# Minibinder interface with a DUF99 family protein

The target is a DUF99 family protein from unclassified Candidatus Bathyarchaeota.

Target sequence: MEGVIEEYGKHYLITGLRDSKKVDLESLTGILREKRGSVVQVFNADLIAGWEHLFFAALNALKAFESKRNISKSLAMEILLYASMQRQISNALKLIGVKPDLSRVAVIVLSDSKSEIQERLEEVEAFFGGVVDDKVLSVDQRKLDLIKTTFGITDEELKAVGQARTPEEAIKCIVIECMALLYLQK

Starting minibinder sequence: MSLFLIFLYLVKRFDGNDGLSMLEILEEAERLRREGDPEYQEKYRRFQEAERRYPENGRSASRVERLRLWSAFKQAAREVYKVVVRKLREQ

Predicted complex (target, then binder):
């Protein structure tokens, strides 16, 4: 998924990698380092409720930095905090952080320049050795169940989100609501 | 602590099928606010009322209750969005 967050002049790319190889997590920090105003963050794709999950995490993180309400010192880490609905980086990494042997990785890239988006994606793809596939972000029943368990989402809460929504749409709405609550706290 | 921007993106993503950019929506909303358009002002007032009722991440409201209030809040934002789109297309 590609587009622009107009209020902040940020181009975004949100996608997934499948068939990723075992990686050295110590080397990951070099890949995630901010370059020329571009920001990259990666996640355990099994815990990401579609591209909308990462889009709203980025939107909340940008608002937090604009308003000086950011919890962390980097936009990449702020996106991680919002996407995990956590206020502490260590907890965020435990919940949705990349592990060495993950086969499915979610990726977000933000940049002031559209051309830098593709360059940063290629770096991430080369590091993980996987194949770019937007379908990695799709919420199937297995991911729905894993997300519910990981974030403590009940069937009553899914019902409360509103009538006529599929369970997949309902889980996206709950995640977005929880991120908004995190922003409102501080 | 306004959630208006978040809700406009959410409504546009899930309920908007108008071919308009987010920039066009935001510029029109600002124009209507500045000009004191009565229809816009009424819908925005209802959004502000819903926002004021929405509990922060606090100890007094269950998550289920907050999710139910979220649905009403989103509906109020959707009504603002509809006015903006209609007014933009009337130009």
């Amino acid at each position: 998924m590609e587009g622009v967050i107009e209020e902040y002049g940020k181009h975004y790319l949100i996608t997934g990698l499948r068939d990723s190889k075992k990686v050295d997590l110590e080397s990951l920090t070099g890949i995630l380092r901010e370059k020329r105003g571009s920001v990259v963050q990666v996640f355990n794709a099994d815990l990401i409720a579609g591209w909308e999950h990462l889009f709203f995490a980025a939107l909340n993180a940008l608002k937090a930095f604009e308003s000086k309400r950011n919890i962390s010192k980097s936009l990449a880490m702020e996106i991680l905090l919002y996407a995990s609905m956590q206020r502490q980086i260590s907890n965020a990494l435990k919940l949705i952080g990349v592990k060495p042997d993950l086969s499915r990785v979610a990726v977000i890239v933000l940049s002031d320049s559209k051309s830098e988006i593709q360059e940063r994606l290629e770096e991430v793809e080369a590091f993980f050795g996987g194949v770019v596939d937007d379908k990695v972000l799709s919420v199937d029943q297995r991911k729905l169940d894993l997300i519910k368990t990981t974030f403590g989402i009940t069937d009553e809460e899914l019902k409360a989100v509103g009538q006529a929504r599929t369970p997949e749409e309902a889980i996206k709405c709950i995640v977005i609501e929880c991120m908004a609550l995190l922003y409102l706290q501080k | 602590m306004s959630l208006f921007l978040i809700f406009l993106y959410l409504v546009k993503r899930f309920d908007g099928n108008d071919g308009l950019s987010m920039l066009e929506i935001l510029e029109e909303a600002e124009r209507l606010r500045r000009e004191g358009d009565p229809e816009y002002q009424e819908k925005y007032r209802r959004f502000q009322e819903a926002e004021r009722r929405y509990p922060e991440n606090g100890r007094s409201a269950s998550r289920v209750e907050r999710l139910r209030l979220w649905s009403a809040f989103k509906q109020a934002a959707r009504e603002v969005y509809k006015v903006v789109v209609r007014k933009l297309r009337e130009q």

All structures here are computer models, and all effects on binding are predicted from them rather than measured.

## Binder helices 4 and 2 at the target's glutamates

Relative to the starting design, the first incumbent, the binder edit Arg63Phe is predicted to strongly disfavor complex formation. Arg63, on helix 4, lies against the target's Glu157, forms a salt bridge with it and hydrogen bonds to the backbone of target Gly152. With phenylalanine in its place, the binder cannot be placed on the target with confidence. A phenyl ring offers neither a positive charge nor a hydrogen bond donor, which probably makes it a poor partner for this acidic site. Arg63 stays.

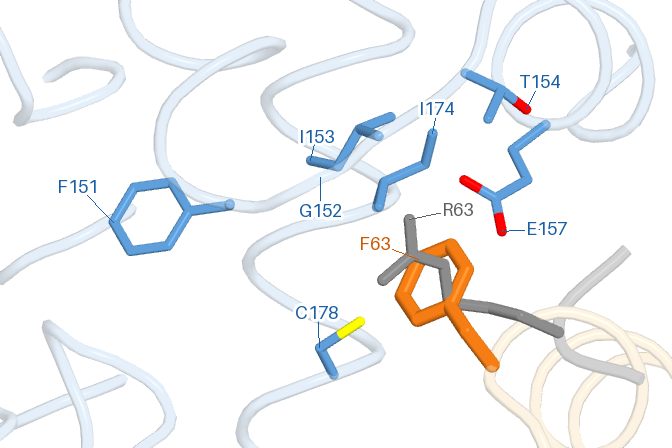
Arg63Phe near target Gly152, Glu157 and Ile174, with the old side chain in gray, the new one in orange and the target's residues in blue. Here and below, any dashes link polar atoms that lie close in one sampled model; some don't hold up in repeat predictions, and the text doesn't count them.

Engineered into the incumbent, the Leu23Arg edit tightens predicted binding to the target. Leu23, on helix 2, rests against Glu6 in a loop near the target's N terminus, and arginine rests against the same residue. The contacts alone therefore do not explain the gain, although a polar, positively charged side chain is plausibly a better neighbor for glutamate than leucine is. This mutant becomes the incumbent.

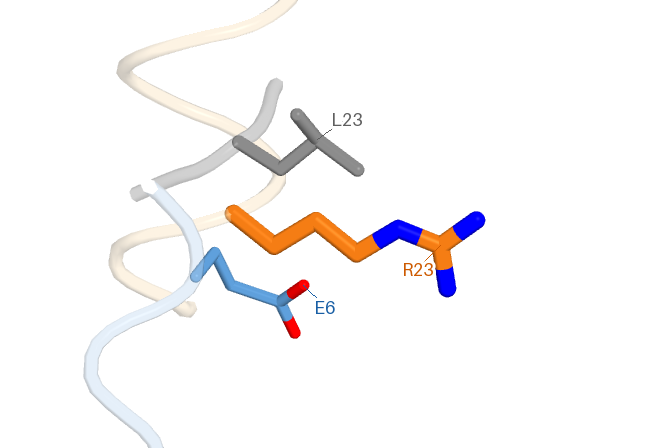
Leu23Arg on the binder, beside target Glu6.

## Binder helix 1 and the surface around target Phe56

Consider Ile6Arg. Relative to the incumbent, the predicted affinity of this binder is sharply lowered. Ile6, on helix 1, sits against the target's Phe56, Leu59 and Lys63, whereas the mutant has no reliable bound arrangement. The likely difficulty is that arginine brings a long, charged side chain onto a largely nonpolar patch, next to a lysine of the same charge. The edit is dropped.

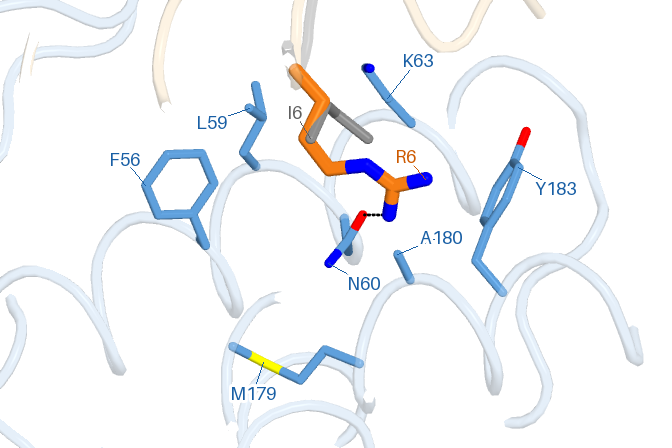
Ile6Arg, with target residues including Phe56, Leu59, Asn60 and Lys63.

The Arg13Ile mutant's computed affinity for the target seems higher than the incumbent's. Arg13, further along helix 1, touches target Trp51 and forms a salt bridge with Glu52, but it also lies close to the target's positively charged Lys172. Isoleucine gives up the salt bridge and nestles against the target's aromatic Trp51, Phe55 and Phe56. Elsewhere, binder Leu10 loses its contact with target Ile176. Added nonpolar packing and relief from charge repulsion appear to outweigh these losses, so a residue that makes a salt bridge can still be worth replacing. Arg13Ile joins Leu23Arg in the incumbent.

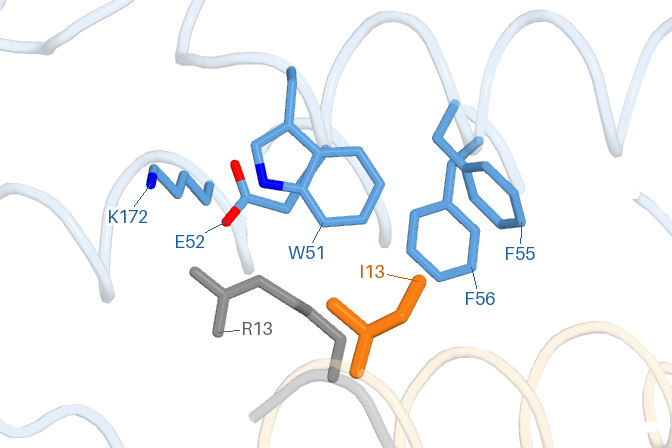
Arg13Ile among target Trp51, Glu52, Phe55, Phe56 and Lys172.

Carrying Leu10Met, the binder is essentially unchanged from the incumbent in predicted binding. Leu10, on helix 1, contacts target Phe56, and the longer, more flexible methionine keeps that contact while reaching target Ile176. Binder Met1 and Leu3 also pick up target Tyr183 and Ala180, respectively, while binder Asp15 comes near the like-charged target Glu169. The extra packing may be offset by that repulsion, or may simply be worth little. The incumbent keeps Leu10.

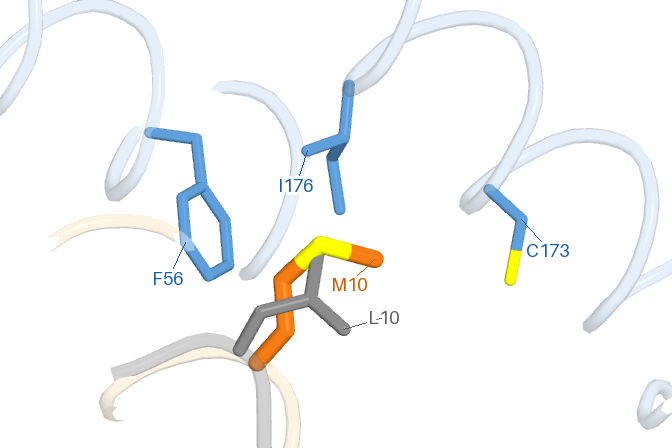
Leu10Met beside target Phe56, Cys173 and Ile176.

## Around target Glu157, Ile176 and Glu177

For the Trp70Tyr mutant, the computed verdict against the incumbent is detrimental. Trp70, on helix 4, spreads across the target's Ile176, Glu177 and Ala180, of which tyrosine reaches only Glu177. Away from the edit, binder Arg23 trades its backbone hydrogen bond with target Glu6 for a salt bridge, and binder Met1 loses touch with target Arg69. The simplest reading is that the broad indole covers nonpolar surface that a smaller ring cannot span. Trp70 is retained.

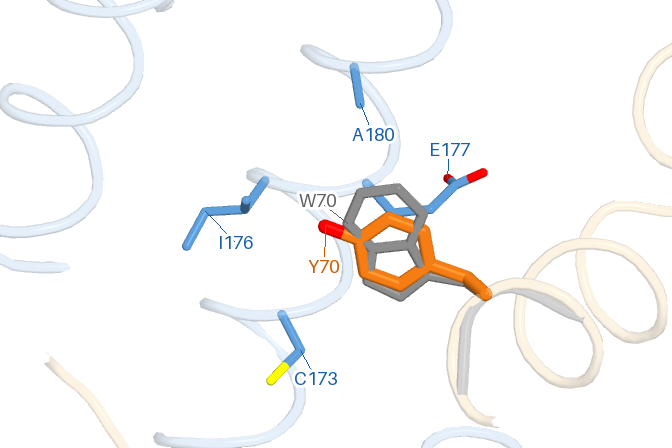
Trp70Tyr facing target Cys173, Ile176, Glu177 and Ala180.

Relative to the incumbent, Arg63Gln together with Arg68Val seems to disfavor complex formation in the models. Both positions are on helix 4. Glutamine still lies against target Glu157 but, being neutral, loses the salt bridge that Arg63 makes. Arg68 only grazes target Ala160, and valine there has no consistent partner on the target. The missing salt bridge is a plausible cause and would agree with Arg63Phe, but neither edit is tested alone, so their shares are unknown. Neither is kept.

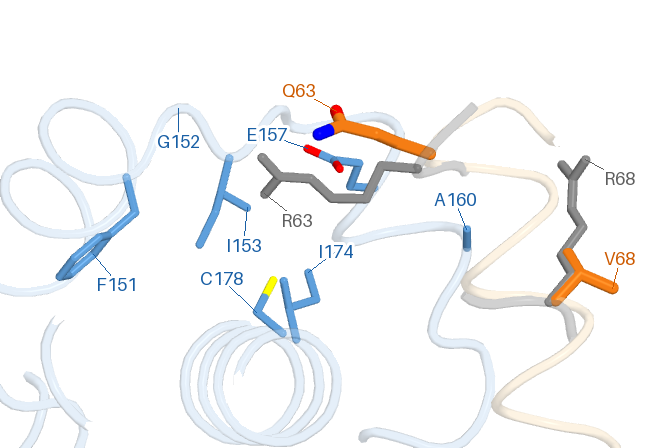
Arg63Gln and Arg68Val, with target residues including Gly152, Glu157 and Ala160.

Engineered into the incumbent, the Phe14Asp and Leu67Tyr edits greatly loosen predicted binding. Phe14, on helix 1, packs against target Glu52, Lys172 and Ile176, while Leu67, on helix 4, fits among target Glu157, Ala160, Ile174 and Glu177. The mutant yields no trustworthy model of the complex, so its new contacts are unknown. Aspartate may remove useful packing and put a negative charge beside target Glu52, and tyrosine may be too bulky for the space that leucine fills. Either or both could be responsible, and the incumbent stands.

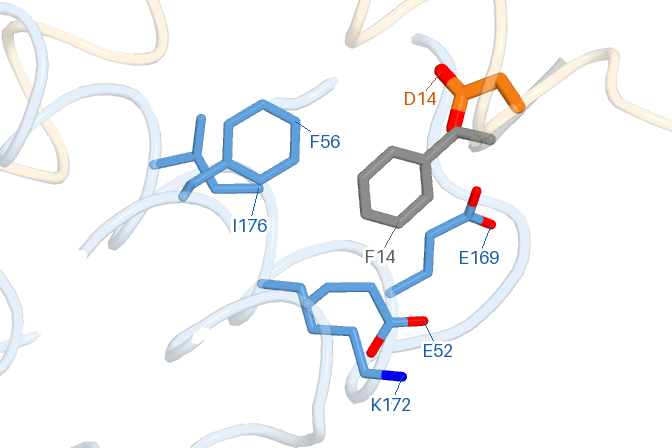
Phe14Asp near target Glu52, Lys172 and Ile176, with the mutant laid onto the incumbent's pose.

## Target Phe56, Leu59 and their neighbors

Consider Ile6Leu. Relative to the incumbent, predicted affinity is neither appreciably raised nor lowered. Leucine holds on to target Phe56 but lacks the contacts that isoleucine makes with target Leu59 and Lys63. That this costs so little suggests that nonpolar contact with Phe56 is the main job of this helix 1 position. The edit is not carried forward.

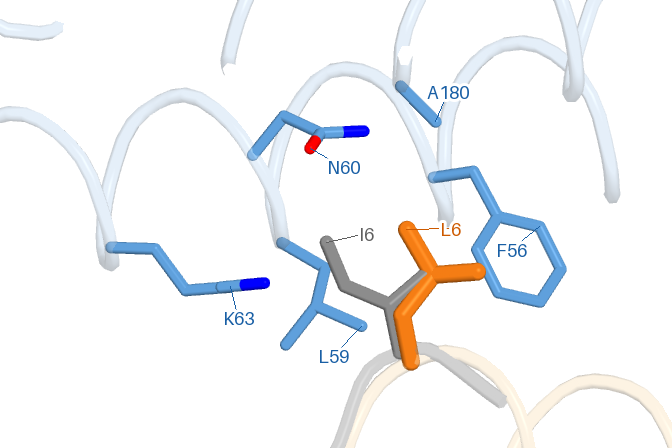
Ile6Leu, with target residues including Phe56, Leu59 and Lys63.

Seemingly, the Ile6Val mutant's modelled affinity is about the same as the incumbent's. Valine is smaller than isoleucine but branches in the same way, and it preserves the packing against target Phe56, Leu59 and Lys63. Binder Leu3 also gains contact with target Ala180. Taken with the leucine and arginine mutants, this suggests that position 6 needs aliphatic character more than an exact shape. Ile6 remains.

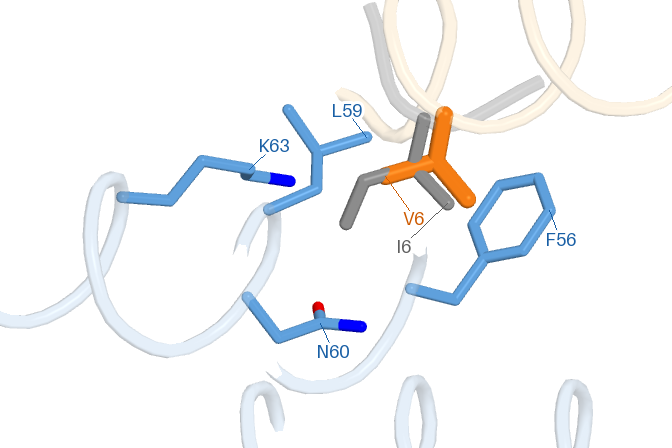
Ile6Val against target Phe56, Leu59, Asn60 and Lys63.

Carrying Tyr9Arg, the binder is impaired in predicted binding relative to the incumbent. Tyr9, on helix 1, lies on target Phe55, Phe56 and Leu59. Arginine touches the same residues and adds salt bridges to target Glu6 and Glu7, plus a hydrogen bond to the backbone of target Val4. Binder Leu3, Met22 and Leu26 gain contacts with target Ala180, Glu7 and Glu6, respectively, while binder Arg23 loses its backbone hydrogen bond to Glu6.

These mostly added contacts do not account for the decline. Perhaps an aromatic ring fits the nonpolar patch better than a flexible chain does, and the salt bridges repay little of the cost of stripping water from charged groups. Tyr9 stays.

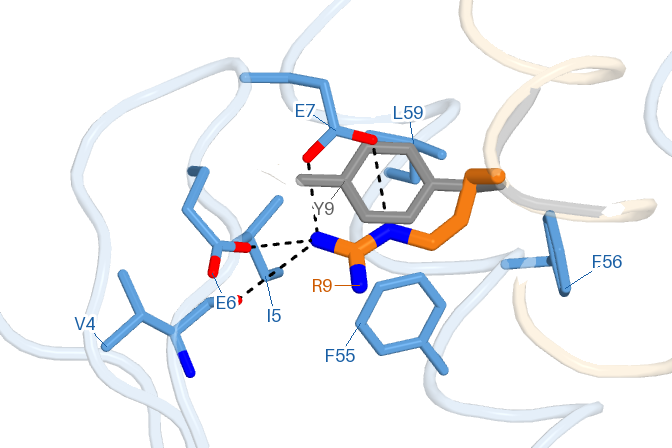
Tyr9Arg, with target residues including Val4, Glu6, Glu7, Phe55, Phe56 and Leu59.

## The target's N-terminal loop and helical contact sites

For the Arg23His mutant, the predicted effect relative to the incumbent is inconsequential. Arg23, on helix 2, leans on target Glu6 and shares a backbone hydrogen bond with it. Histidine likewise touches and hydrogen bonds to Glu6, and binder Met1 gains contact with target Tyr183. Since histidine is mostly uncharged at neutral pH, polarity may matter more here than a full positive charge. The incumbent retains Arg23.

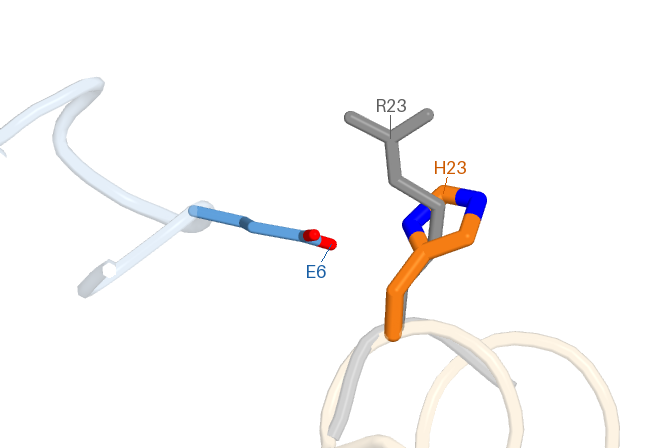
Arg23His next to target Glu6.

Relative to the incumbent, Leu26Phe combined with Arg63Glu is predicted to strongly disfavor complex formation. Leu26, on helix 2, only brushes target Glu7, while Arg63, on helix 4, forms its salt bridge with target Glu157. The models find no convincing way for the mutant to sit on the target. Reversing the charge at position 63 would turn attraction into repulsion, an explanation consistent with the other replacements there, though harm from the bulkier Phe26 cannot be excluded. Both edits are discarded.

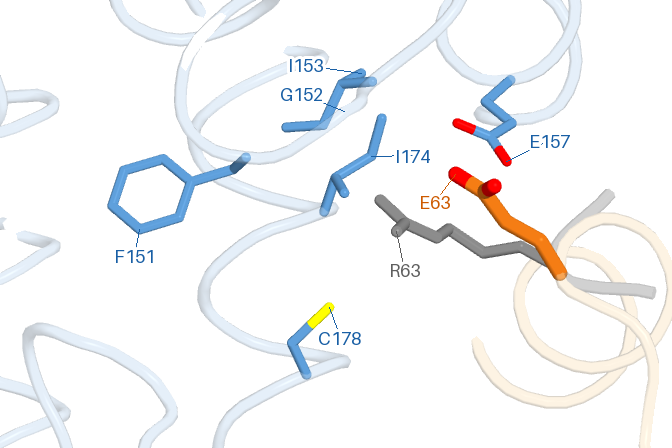
Arg63Glu near target Gly152, Glu157 and Ile174, with the mutant superimposed on the incumbent's pose.

Engineered into the incumbent, the Arg23Val edit loosens predicted binding. Valine keeps both the packing and the backbone hydrogen bond with target Glu6. In addition, binder Met1 reaches target Tyr183 and binder Arg78 hydrogen bonds to target Gln163, so no lost contact explains the result. The pattern at position 23 says more: arginine and histidine fare alike, while leucine and valine each fare worse than arginine. The acidic loop appears to prefer a polar side chain that can donate hydrogen bonds. Arg23 is kept.

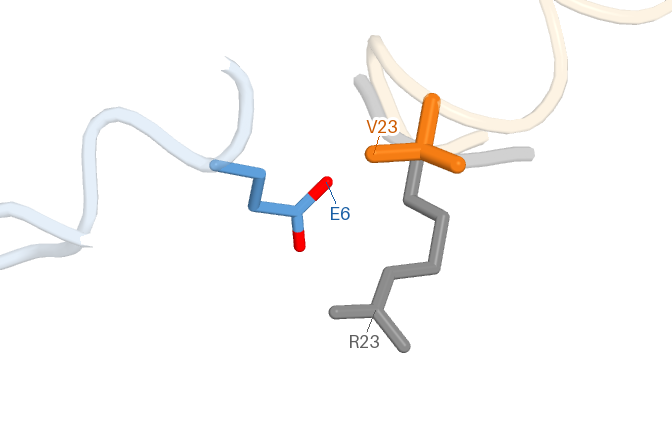
Arg23Val next to target Glu6.

Consider Leu10Met together with Pro55Ile. Relative to the incumbent, the predicted affinity of this binder is raised. Met10 again adds target Ile176 to the contact that leucine makes with target Phe56. On helix 3, Ile55 rests against target Leu184, as proline does. Binder Leu3 and Arg66 also gain contacts with target Ala180 and Glu177, respectively.

Because Leu10Met alone makes little difference to the same incumbent, the gain appears to need Pro55Ile, either by itself or in concert with methionine. Isoleucine may present a better nonpolar surface to Leu184, and it may steady helix 3 by supplying the backbone NH that proline lacks. Both edits are carried forward.

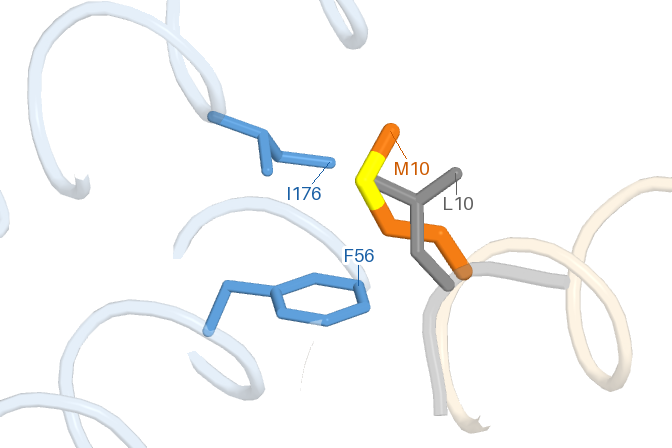
Leu10Met with target Phe56 and Ile176.

## The whole interface

The best design of the series carries Leu10Met, Arg13Ile, Leu23Arg and Pro55Ile. Its predicted binding is far better than that of the starting design, and its interface is modelled with confidence.

Final minibinder sequence: MSLFLIFLYMVKIFDGNDGLSMREILEEAERLRREGDPEYQEKYRRFQEAERRYIENGRSASRVERLRLWSAFKQAAREVYKVVVRKLREQ

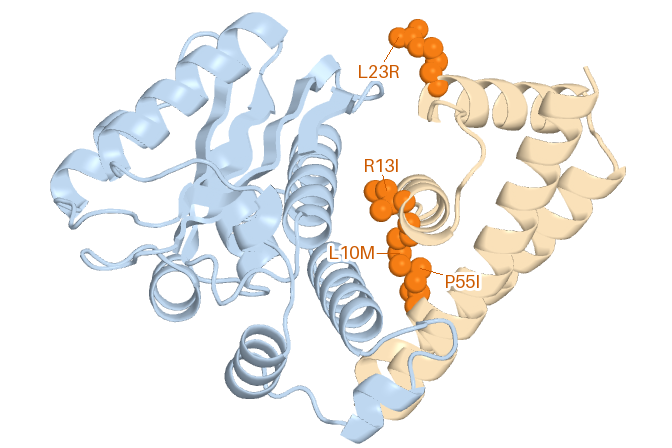
The whole final complex, with the target in pale blue, the binder in pale orange and the side chains that differ from the start as orange spheres.

## What the target wants from a binder

The predictions favor a nonpolar face on binder helix 1, covering target Trp51, Phe55, Phe56, Leu59 and Ile176. Position 6 accepts isoleucine, leucine or valine, position 9 does well with tyrosine, position 10 takes leucine or methionine, and position 13 suits isoleucine. Arginine is disfavored at 6, 9 and 13, even where it forms salt bridges.

On binder helix 4, the models favor the large ring of Trp70 over target Ile176, Glu177 and Ala180, and a positive side chain at 63 beside target Glu157. Every mutant lacking Arg63 fares worse, although the final model shows it packing against Glu157 without the salt bridge. Binder Phe14 and Leu67 are best left nonpolar and similar in size, with the caveat that they are only tested together.

At binder position 23, the predictions favor arginine or histidine beside target Glu6, and at 55 they favor isoleucine against target Leu184, at least alongside Met10. The changes to avoid, by these predictions, are adding charge over the aromatic patch, shrinking Trp70, and placing nonpolar side chains at 23 or 63.